The site on the flagellar assembly factor FliW from Microbacteriaceae posed a mixed chemical problem. Leucine and tyrosine side chains on its strands offered surface for hydrophobic packing, but the surrounding loops mingled nonpolar residues with aspartates, small polar groups and exposed backbone. A binder had to cover the first kind of surface without leaving the second short of water or hydrogen-bond partners.

Target sequence: MTTTVEFLAAPVGLEPLRDFQLSPVDGADHLYALRSLADPDVRLYLLDGMLFPSYAPELTDEQAAELALRSSDDAALYLVVNPSTAQMTVNLLAPIVVNARSGRAAQVILEDKTWSIAAPLSGLI

Starting antibody Fv: VH: QVQLVQSGAEVKKPGASVKVSCKAFGYTRSLDSIHWVRQAPGQGLEWVGWIIPPVGDTNYAQKFQGRVTMTRDTSISTAYMELSRLRSDDTAVYYCARNDVRINAFDIWGQGTMVTVSS VL: DIQMTQSPSSVSASVGDRVTIACRASESVNNFLNWYQQRPGKAPQLLIYAASNLHSGVPSRFSGSGSGTDFTLTINSLQPEDFATYYCQQLNSSPLTFGGGTKLEIK

Modelled complex:
């Protein structure tokens, strides 16, 4: 299912792009493409955070408020995938958090700095 | 039940190109990559590169950059490796192999395709 | 590039023997190290992944150990079907690289 996602501030490195389309990738379960509406050549690949049951990051109250999250059930987590490494990795430190009711989103840098920015998928799934 | 079946042997002249196919049977929808590895007669294994078929992203060993192109046709579950400007030291068996992302290992290999480059 | 050095390049052994094959990486590959068996005229087959994990269907006489730069494949009580060439492979960094191989021959 394709969904419009509106970032509060551009994802890191993608300034000034804030309006994206999130759609499933045919041929790969749990994989999504996040494509800029303004610049169609700009895209990220995301894995659904539900694929990682032991990944339970905590947002600050301020982070949750900025996204208008009323409970943890409002939040959809996605992990940015880097497929160009020697093995596929995901960024656990800076998930993309989407308010599932509104499509409002942010790339959140977690306060717990022990999360890896390039965690190998083989260790997580 | 997953199998990789490669196209048949090729004989080419120097300067030509070759395109080897690798068709997946029993393949499930996944993030697994398809790798290409070659083995010259009597020699060891040499990694050429990979493709991630659902997204089409590729990564090539520097030695082959500019001469190799990896593509896929997801409608028939087939990956391709094309090697251009062939020379005699490209004579080898070319394998495709699946990297299972869960274990990070080449757990399924194609049968190999012999490419012979001779004048 | 990470260079993988296997030793010995060949070994002669008898059925029932214990054989140890070494693989050394030029820099740390953590545990991202696999072992493959290749019989003559056949594609390689996975034996060991992540340095020490036995792939499904591989006999328990095979074992792997090591981390970082130094790795070992051990075959306890060789069987006739074990006479083949063995390769290590690092998957820590691109380009992915293989050791030069160890040919195990019947004495």
């Amino acid at each position: 299912m394709t969904t419009t996602v509106e970032f509060l501030a551009a994802p890191v490195g993608l300034e000034p792009l804030r309006d994206f389309q999130l759609s499933p990738v045919d041929g790969a379960d749990h994989l999504y493409a996040l494509r800029s509406l303004a610049d169609p050549d700009v895209r990220l690949y995301l894995l659904d955070g539900m694929l990682f049951p032991s990944y339970a990051p905590e947002l600050t109250d301020e982070q949750a408020a900025e996204l208008a999250l009323r409970s943890s059930d409002d939040a959809a987590l996605y992990l940015v995938v880097n497929p160009s490494t020697a093995q596929m990795t995901v960024n656990l430190l800076a998930p993309i958090v989407v308010n599932a009711r509104s499509g409002r989103a942010a790339q959140v840098i977690l306060e717990d700095k022990t999360w890896s920015i390039a965690a190998p998928l083989s260790g997580l799934i | 039940q997953v199998q990789l079946v490669q196209s048949g042997a090729e004989v080419k002249k120097p300067g030509a190109s070759v395109k080897v196919s690798c068709k997946a049977f029993g393949y499930t929808r996944s993030l697994d990559s398809i790798h290409w590895v070659r083995q010259a007669p009597g020699q060891g294994l040499e990694w050429v590169g990979w493709i991630i078929p659902p997204v089409g992203d590729t990564n090539y060993a520097q030695k082959f950059q500019g001469r190799v192109t990896m593509t896929r046709d997801t409608s028939i579950s087939t990956a391709y490796m094309e090697l251009s400007r062939l020379r005699s030291d490209d004579t080898a068996v070319y394998y495709c192999a699946r990297n299972d992302v869960r274990i990070n290992a080449f757990d399924i290999w194609g049968q190999g395709t012999m490419v012979t480059v001779s004048s | 590039d990470i260079q993988m050095t296997q030793s010995p390049s060949s070994v002669s052994a008898s059925v029932g023997d214990r054989v140890t094959i070494a693989c050394r990486a030029s820099e740390s590959v953590n545990n991202f190290l696999n072992w493959y068996q290749q019989r003559p005229g056949k594609a390689p087959q996975l034996l060991i992944y992540a340095a020490s994990n036995l792939h499904s269907g591989v006999p328990s006489r095979f074992s792997g150990s090591g981390s970082g730069t130094d790795f070992t494949l051990t075959i306890n009580s060789l069987q006739p079907e074990d006479f083949a060439t063995y390769y290590c492979q690092q998957l820590n960094s691109s380009p992915l690289t293989f050791g030069g191989g160890t040919k195990l021959e019947i004495k």

All structures and binding outcomes here were predictions, with no affinity measurements behind them. Binder residues carry the prefix H: (heavy chain) or L: (light chain), and target residues carry none. Numbering is sequential along each chain and follows no antibody scheme.

In the starting design, the first lead, CDR-H1 placed H:L31 against L31, L47 and M88, while H:R29 formed salt bridges with D26 and D29. CDR-H2 covered Y45, P83 and S84, and CDR-H3 reached Q87, L121 and I125. The light chain contributed L:F32 against Q87 and P120.

In step 1, the modelled interface after H:I103H was plausibly far less stable. This CDR-H3 isoleucine had only grazed S122, yet the histidine variant could not be placed on the target with confidence. So slight a contact did not explain the loss, although the isoleucine may have supported the shape of its own loop. The change was discarded.

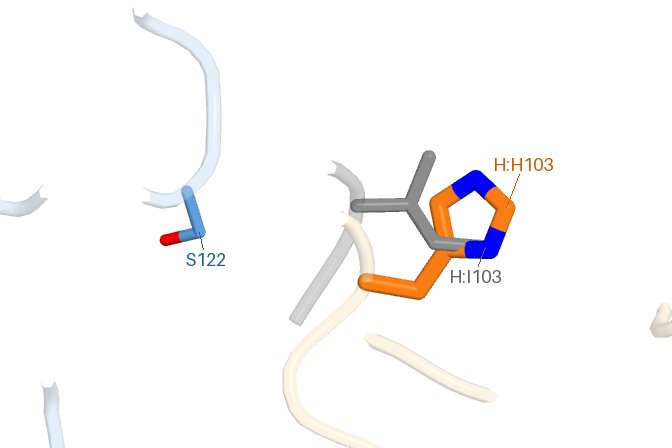
H:I103H is shown beside S122, with the old side chain in gray, the new one in orange and the target in blue. Here and below, any dashes link polar atoms that lie close in one sampled model; the text counts only contacts that most of the models share.

In step 2, predicted binding dropped sharply with H:D57L. The aspartate in CDR-H2 had lain at the fringe of Y45 and P83, and leucine left no reliable binding geometry. Despite those largely nonpolar neighbours, the position may have needed a polar or acidic group. The aspartate was retained.

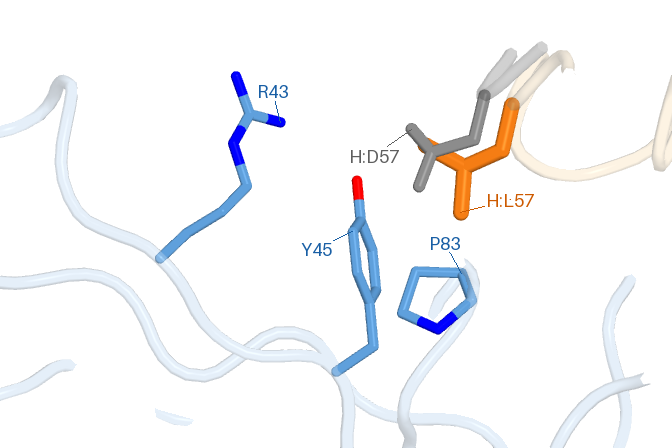
H:D57L is shown with R43, Y45 and P83.

Following H:S30T in step 3, the binder was expected to bind about as tightly as the current lead. The CDR-H1 serine had made a backbone-to-backbone hydrogen bond with G27, whereas threonine only brushed G27 and A28. H:W50 also lost its packing against P83, and H:N104 its hydrogen bond to Q87. These losses apparently cost little, but the change was not adopted.

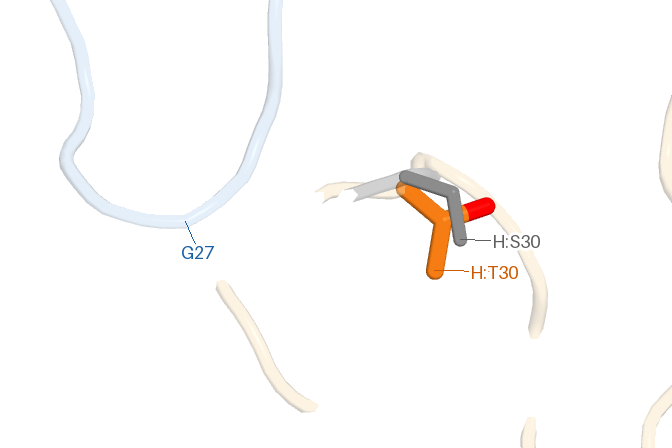
H:S30T is shown beside G27.

Under H:N104R in step 4, computed affinity went down steeply. The CDR-H3 asparagine had rested against Q87 and hydrogen-bonded to it, and no dependable complex emerged with arginine. Since that bond had been lost harmlessly in step 3, the length or charge of arginine was the likelier cause. The lead was unchanged.

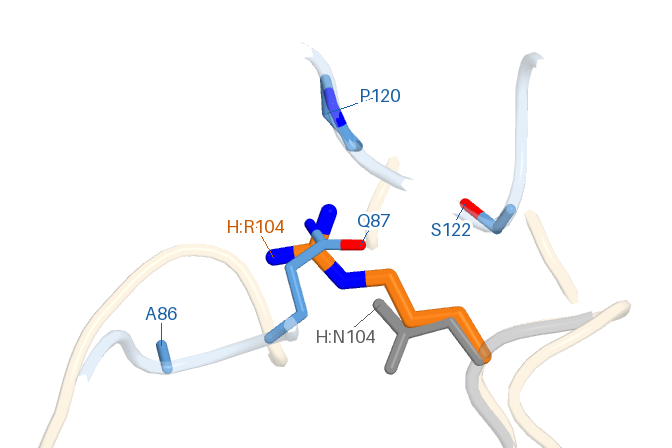
The H:N104R variant is laid onto the earlier design's pose, with A86, Q87, P120 and S122.

In step 5, H:L31W with H:N59R produced essentially unaltered predicted binding. Tryptophan kept the leucine's contacts with L31 and L47, gave up M88, reached A28 and L121, and hydrogen-bonded to the backbone of D29. In CDR-H2, arginine turned a marginal contact with S84 into a hydrogen bond to its backbone, while H:P54 lost its packing against G27. A larger hydrophobic residue thus seemed to fit at H:31, but the pair brought no net gain and was set aside.

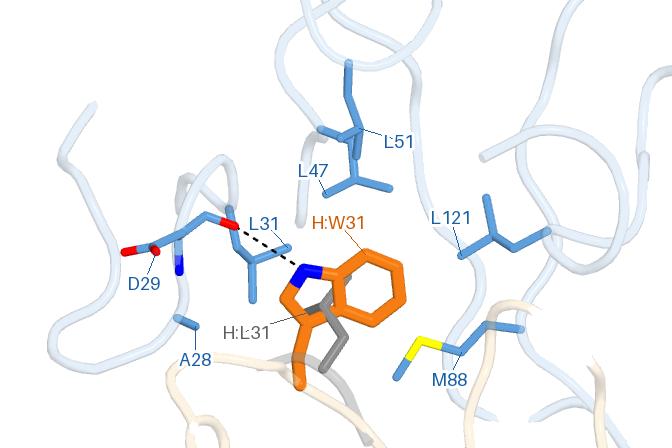
H:L31W is shown among A28, D29, L31, L47, M88 and L121.

In step 6, the computed interface after L:N92W was plausibly much less stable. The CDR-L3 asparagine had made only glancing contact with A86, and the variant had no trustworthy placement. The bulky indole may have disturbed neighbouring loops, but the contacts offered no direct explanation. The change was rejected.

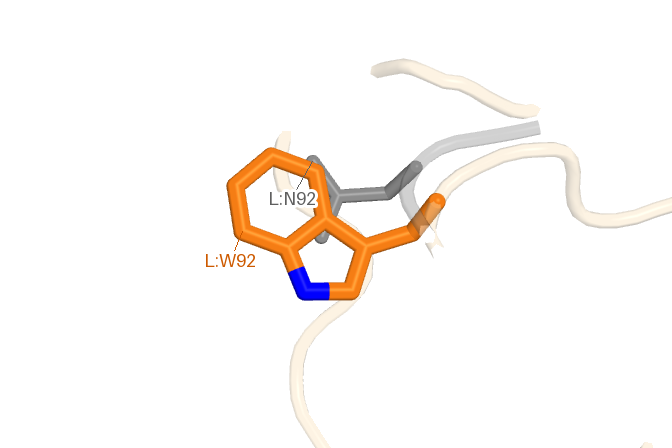
L:N92W is shown with no target residue close enough to be drawn.

In step 7, modelled binding fell heavily with H:V101L. The CDR-H3 valine had packed against L121, and with leucine the bound arrangement became uncertain. Both residues are hydrophobic, which suggested a requirement for shape: leucine reaches farther and lacks valine's branch next to the backbone. Valine stayed.

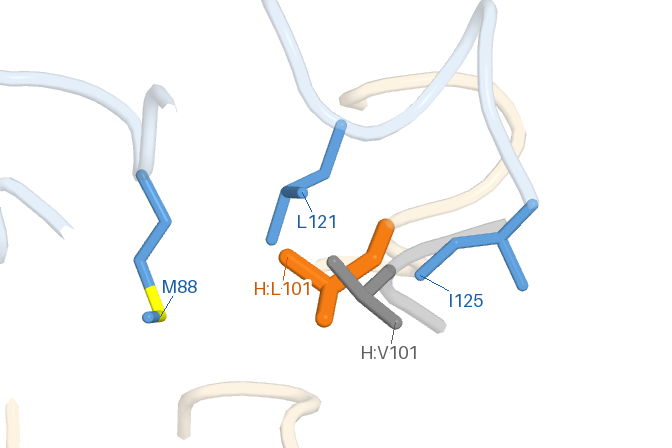
H:V101L is shown with M88, L121 and I125.

Following H:R29K and H:N59H in step 8, the binder was predicted to bind more tightly. Lysine held no steady target contact, giving up the arginine's salt bridges to D26 and D29 and its packing against G27 and D29. Histidine packed against T85, where asparagine had merely skirted S84. The new ring contact may have outweighed the lost charge pairs, though neither change was tested alone. This variant became the current lead.

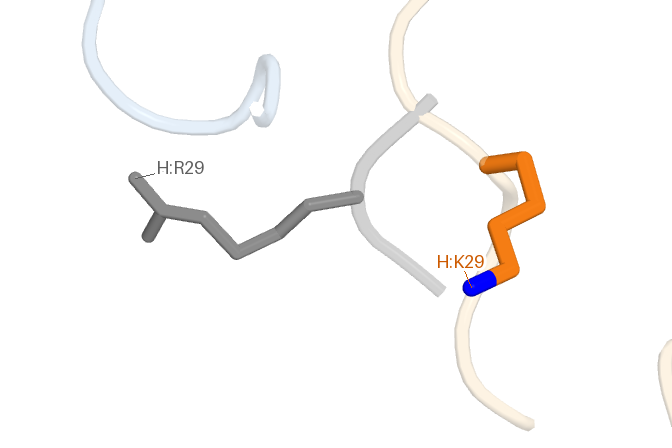
H:R29K is shown with the old binder laid onto the new pose and no target residue near enough to be drawn.

Under H:L31V in step 9, predicted affinity went down by a wide margin. Leucine had spanned L31, L47 and M88, and valine gave no credible docked structure. Together with the tolerance of tryptophan in step 5, this suggested that H:31 needed enough reach to meet the hydrophobic patch. Leucine was kept.

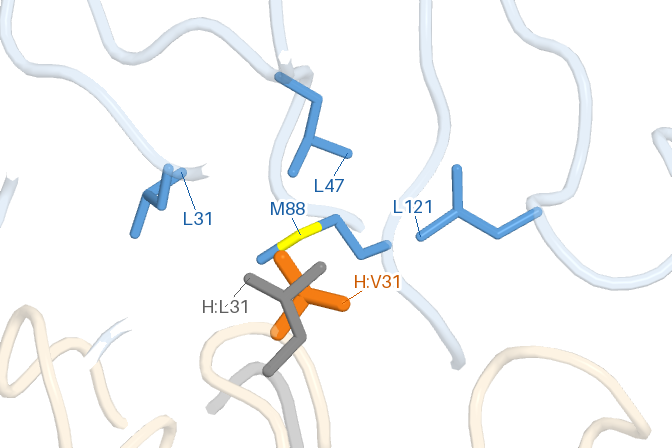
H:L31V is shown with L31, L47, M88 and L121.

In step 10, H:S30P with H:P54A produced weaker computed binding. Proline at H:30 packed against A28 and L31, whereas serine in this lead had only skimmed G27 and A28. In CDR-H2, alanine exchanged the former proline's packing against G27 and A28 for faint contacts with V25 and A28. H:W50 lost a hydrogen bond to the T85 backbone, and H:N104 lost both its bond and its packing with Q87. Altering the rigidity of two loops may have shifted the wider interface, and neither change was kept.

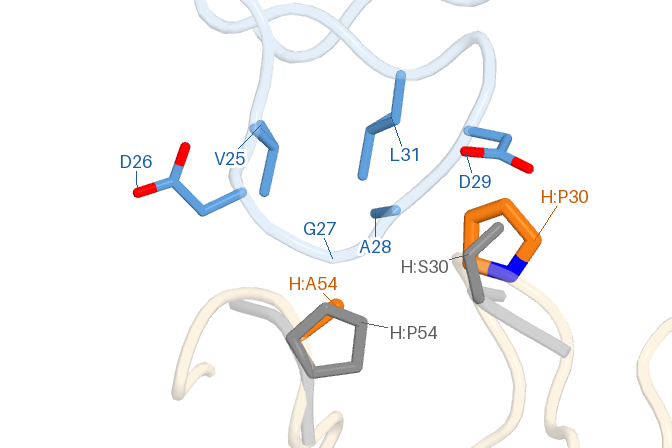
H:S30P and H:P54A are shown with the V25 to D29 loop and L31.

In step 11, the predicted interface after H:S30H and L:L91H was plausibly far less stable. Histidine at H:30 retained only a slight contact with A28. In CDR-L3, where leucine had grazed A86 and Q87, histidine packed against A86 and hydrogen-bonded to its backbone. H:N104 again lost its bond and packing with Q87. These exchanges did not account for the size of the decline or identify the change responsible, and both were dropped.

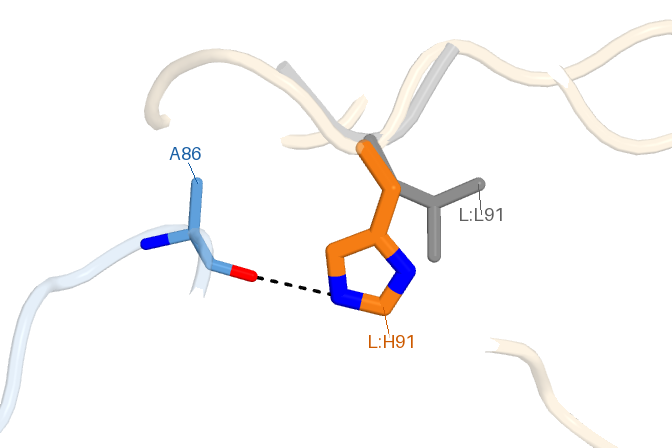
L:L91H is shown beside A86.

In step 12, expected binding dropped with H:H59S and L:F32N. Serine lost the histidine's contact with T85. In CDR-L1, asparagine offered a hydrogen bond to Q87 in place of phenylalanine's packing against Q87 and P120. H:W50 gained contact with S84 but lost its bond to the T85 backbone, and L:L96 no longer packed against A86. Small polar groups were probably poor substitutes for the surface of one or both rings. The lead stood.

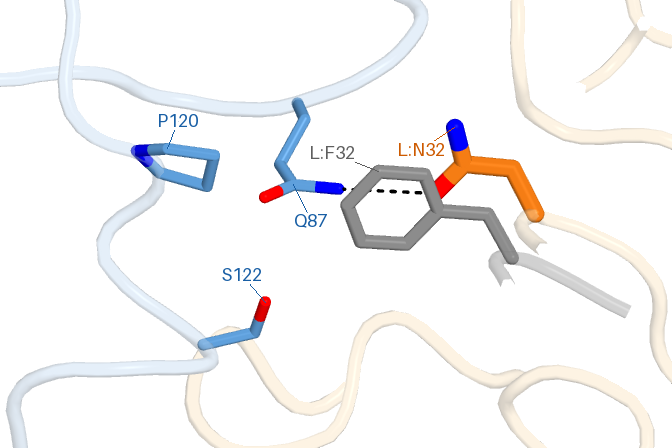
L:F32N is shown with Q87, P120 and S122.

Following H:V55I in step 13, the binder was expected to hold the target more tightly. This CDR-H2 residue packed against Y45 both before and after, so no new partner explained the gain. The extra methylene group presumably filled the space beside the tyrosine ring more completely. The change was carried into the current lead.

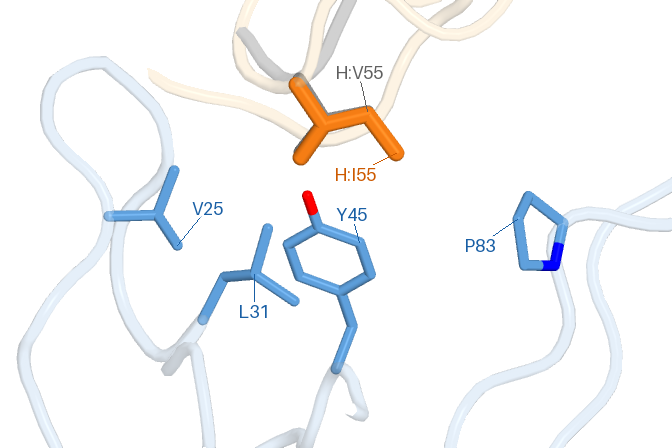
H:V55I is shown with V25, L31, Y45 and P83.

Under H:K29R and L:S94I in step 14, modelled affinity went up. Lysine had by then settled against G27 and D29, and the restored arginine kept that packing while adding a salt bridge and a backbone-to-backbone hydrogen bond with D29. In CDR-L3, isoleucine covered T85 and A86, where serine had scarcely reached A86. H:W50 also gained contact with A86, while H:N104 lost its bond to Q87. Charge pairing, added nonpolar contact or both could have supplied the gain. The pair entered the current lead.

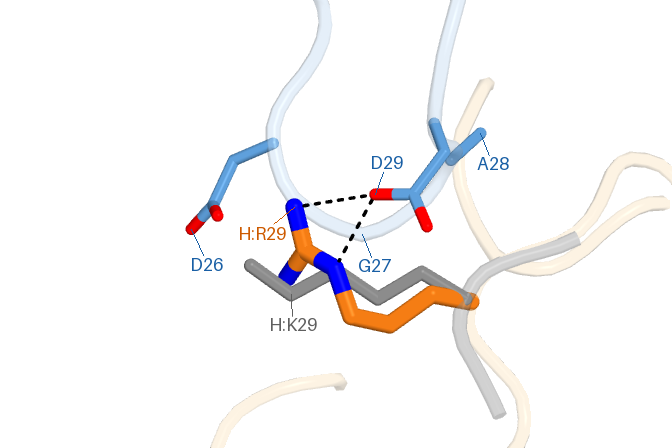
H:K29R is shown with D26, G27, A28 and D29.

In step 15, H:D57E with H:D100N produced practically unaltered binding in the model. Glutamate hydrogen-bonded to S84, whereas aspartate had only bordered Y45 and P83. Neither residue at H:100, in CDR-H3, made steady target contact. Tolerance of a second acid at H:57 fitted the polar preference inferred in step 2, but the pair gave no advantage and was not retained.

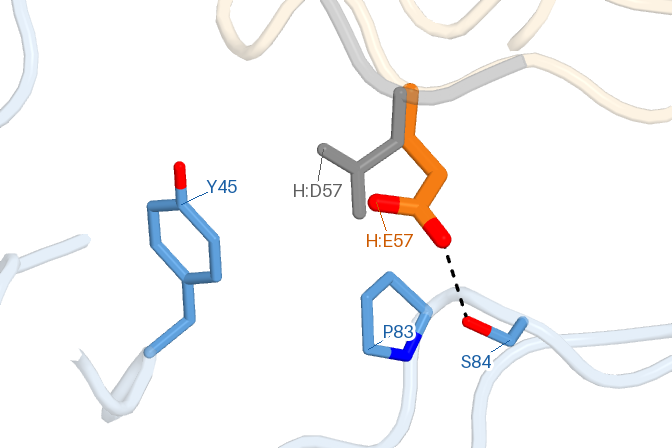
H:D57E is shown with Y45, P83 and S84.

In step 16, the modelled interface after H:R29K and L:L91Y was plausibly as stable as before. Lysine lay against G27, A28 and D29 without the arginine's salt bridge or backbone bond, and tyrosine packed against Q87, which leucine had only brushed. H:P54 regained contact with G27, and H:N104 hydrogen-bonded to Q87 and S122. However, the backbone bonds from H:V101 to S122 and from H:R102 to G123 disappeared. Gains and losses appeared to cancel, and the lead was kept.

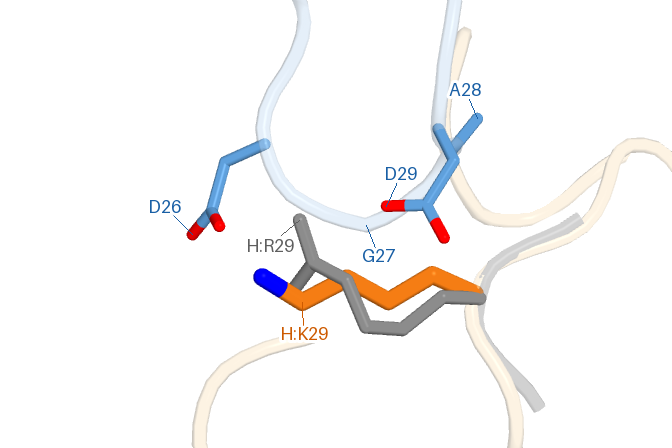
H:R29K is shown with D26, G27, A28 and D29.

In step 17, predicted binding stayed about level with H:I55L and H:N104G. Leucine preserved the isoleucine's packing against Y45 and P83. The asparagine had been only loosely in touch with A86, Q87 and S122, and glycine remained near the latter two, while L:L91 gained a backbone hydrogen bond to Q87. The H:104 side chain therefore seemed dispensable in this setting. Neither change was carried forward.

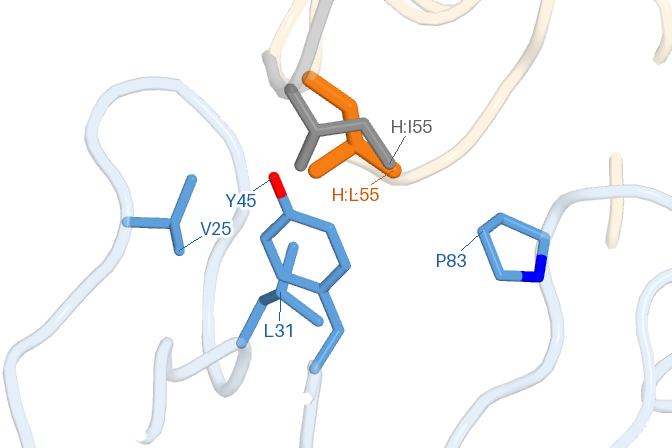
H:I55L is shown with V25, L31, Y45 and P83.

The best design overall was the lead from step 14, which differed from the start by H:V55I, H:N59H and L:S94I. It ranked far above the start in predicted binding, and its interface was modelled with confidence.

Final sequences: VH: QVQLVQSGAEVKKPGASVKVSCKAFGYTRSLDSIHWVRQAPGQGLEWVGWIIPPIGDTHYAQKFQGRVTMTRDTSISTAYMELSRLRSDDTAVYYCARNDVRINAFDIWGQGTMVTVSS VL: DIQMTQSPSSVSASVGDRVTIACRASESVNNFLNWYQQRPGKAPQLLIYAASNLHSGVPSRFSGSGSGTDFTLTINSLQPEDFATYYCQQLNSIPLTFGGGTKLEIK

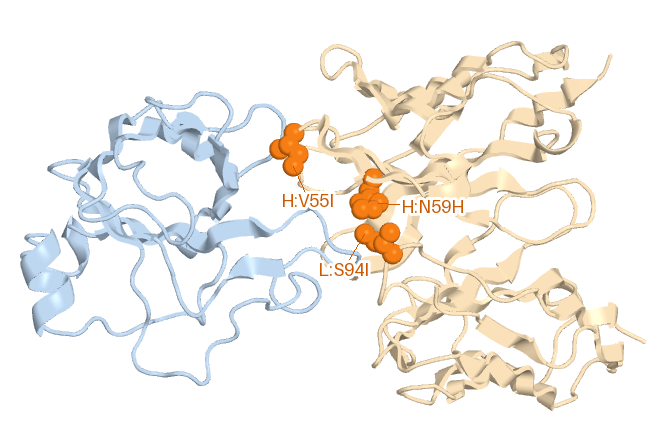
The whole final complex is shown with the target in pale blue, the binder in pale orange and the side chains that differ from the start as orange spheres.

Taken together, the predictions favored closely sized hydrophobic side chains on the nonpolar part of the site. H:31 needed the reach of leucine toward L31, L47 and M88, H:55 did better with isoleucine than valine against Y45, and H:101 preferred compact valine against M88 and L121. Tryptophan at H:31 and leucine at H:55 were tolerated within paired changes.

Around that patch, the favored design covered P83 to Q87 with H:I52, H:W50, L:I94 and L:F32. It met the acidic loop through H:R29 and H:Y27 at D29, the H:S30 backbone at G27 and H:P54 at A28, and it bonded the CDR-H3 backbone to S122 and G123. Support for H:R29, H:H59, L:F32 and L:I94 came only from paired changes. Lysine also served at H:29, and H:H59 was not among the final contacts.

The predictions argued against shortening H:L31, lengthening H:V101, replacing the acid at H:57 with leucine, or placing histidine at H:103, arginine at H:104 or tryptophan at L:92. The pairs H:S30P with H:P54A, H:S30H with L:L91H, and H:H59S with L:F32N were also disfavored. Light contact with the target did not make a position safe to change, and an added hydrogen bond was no guarantee of tighter predicted binding.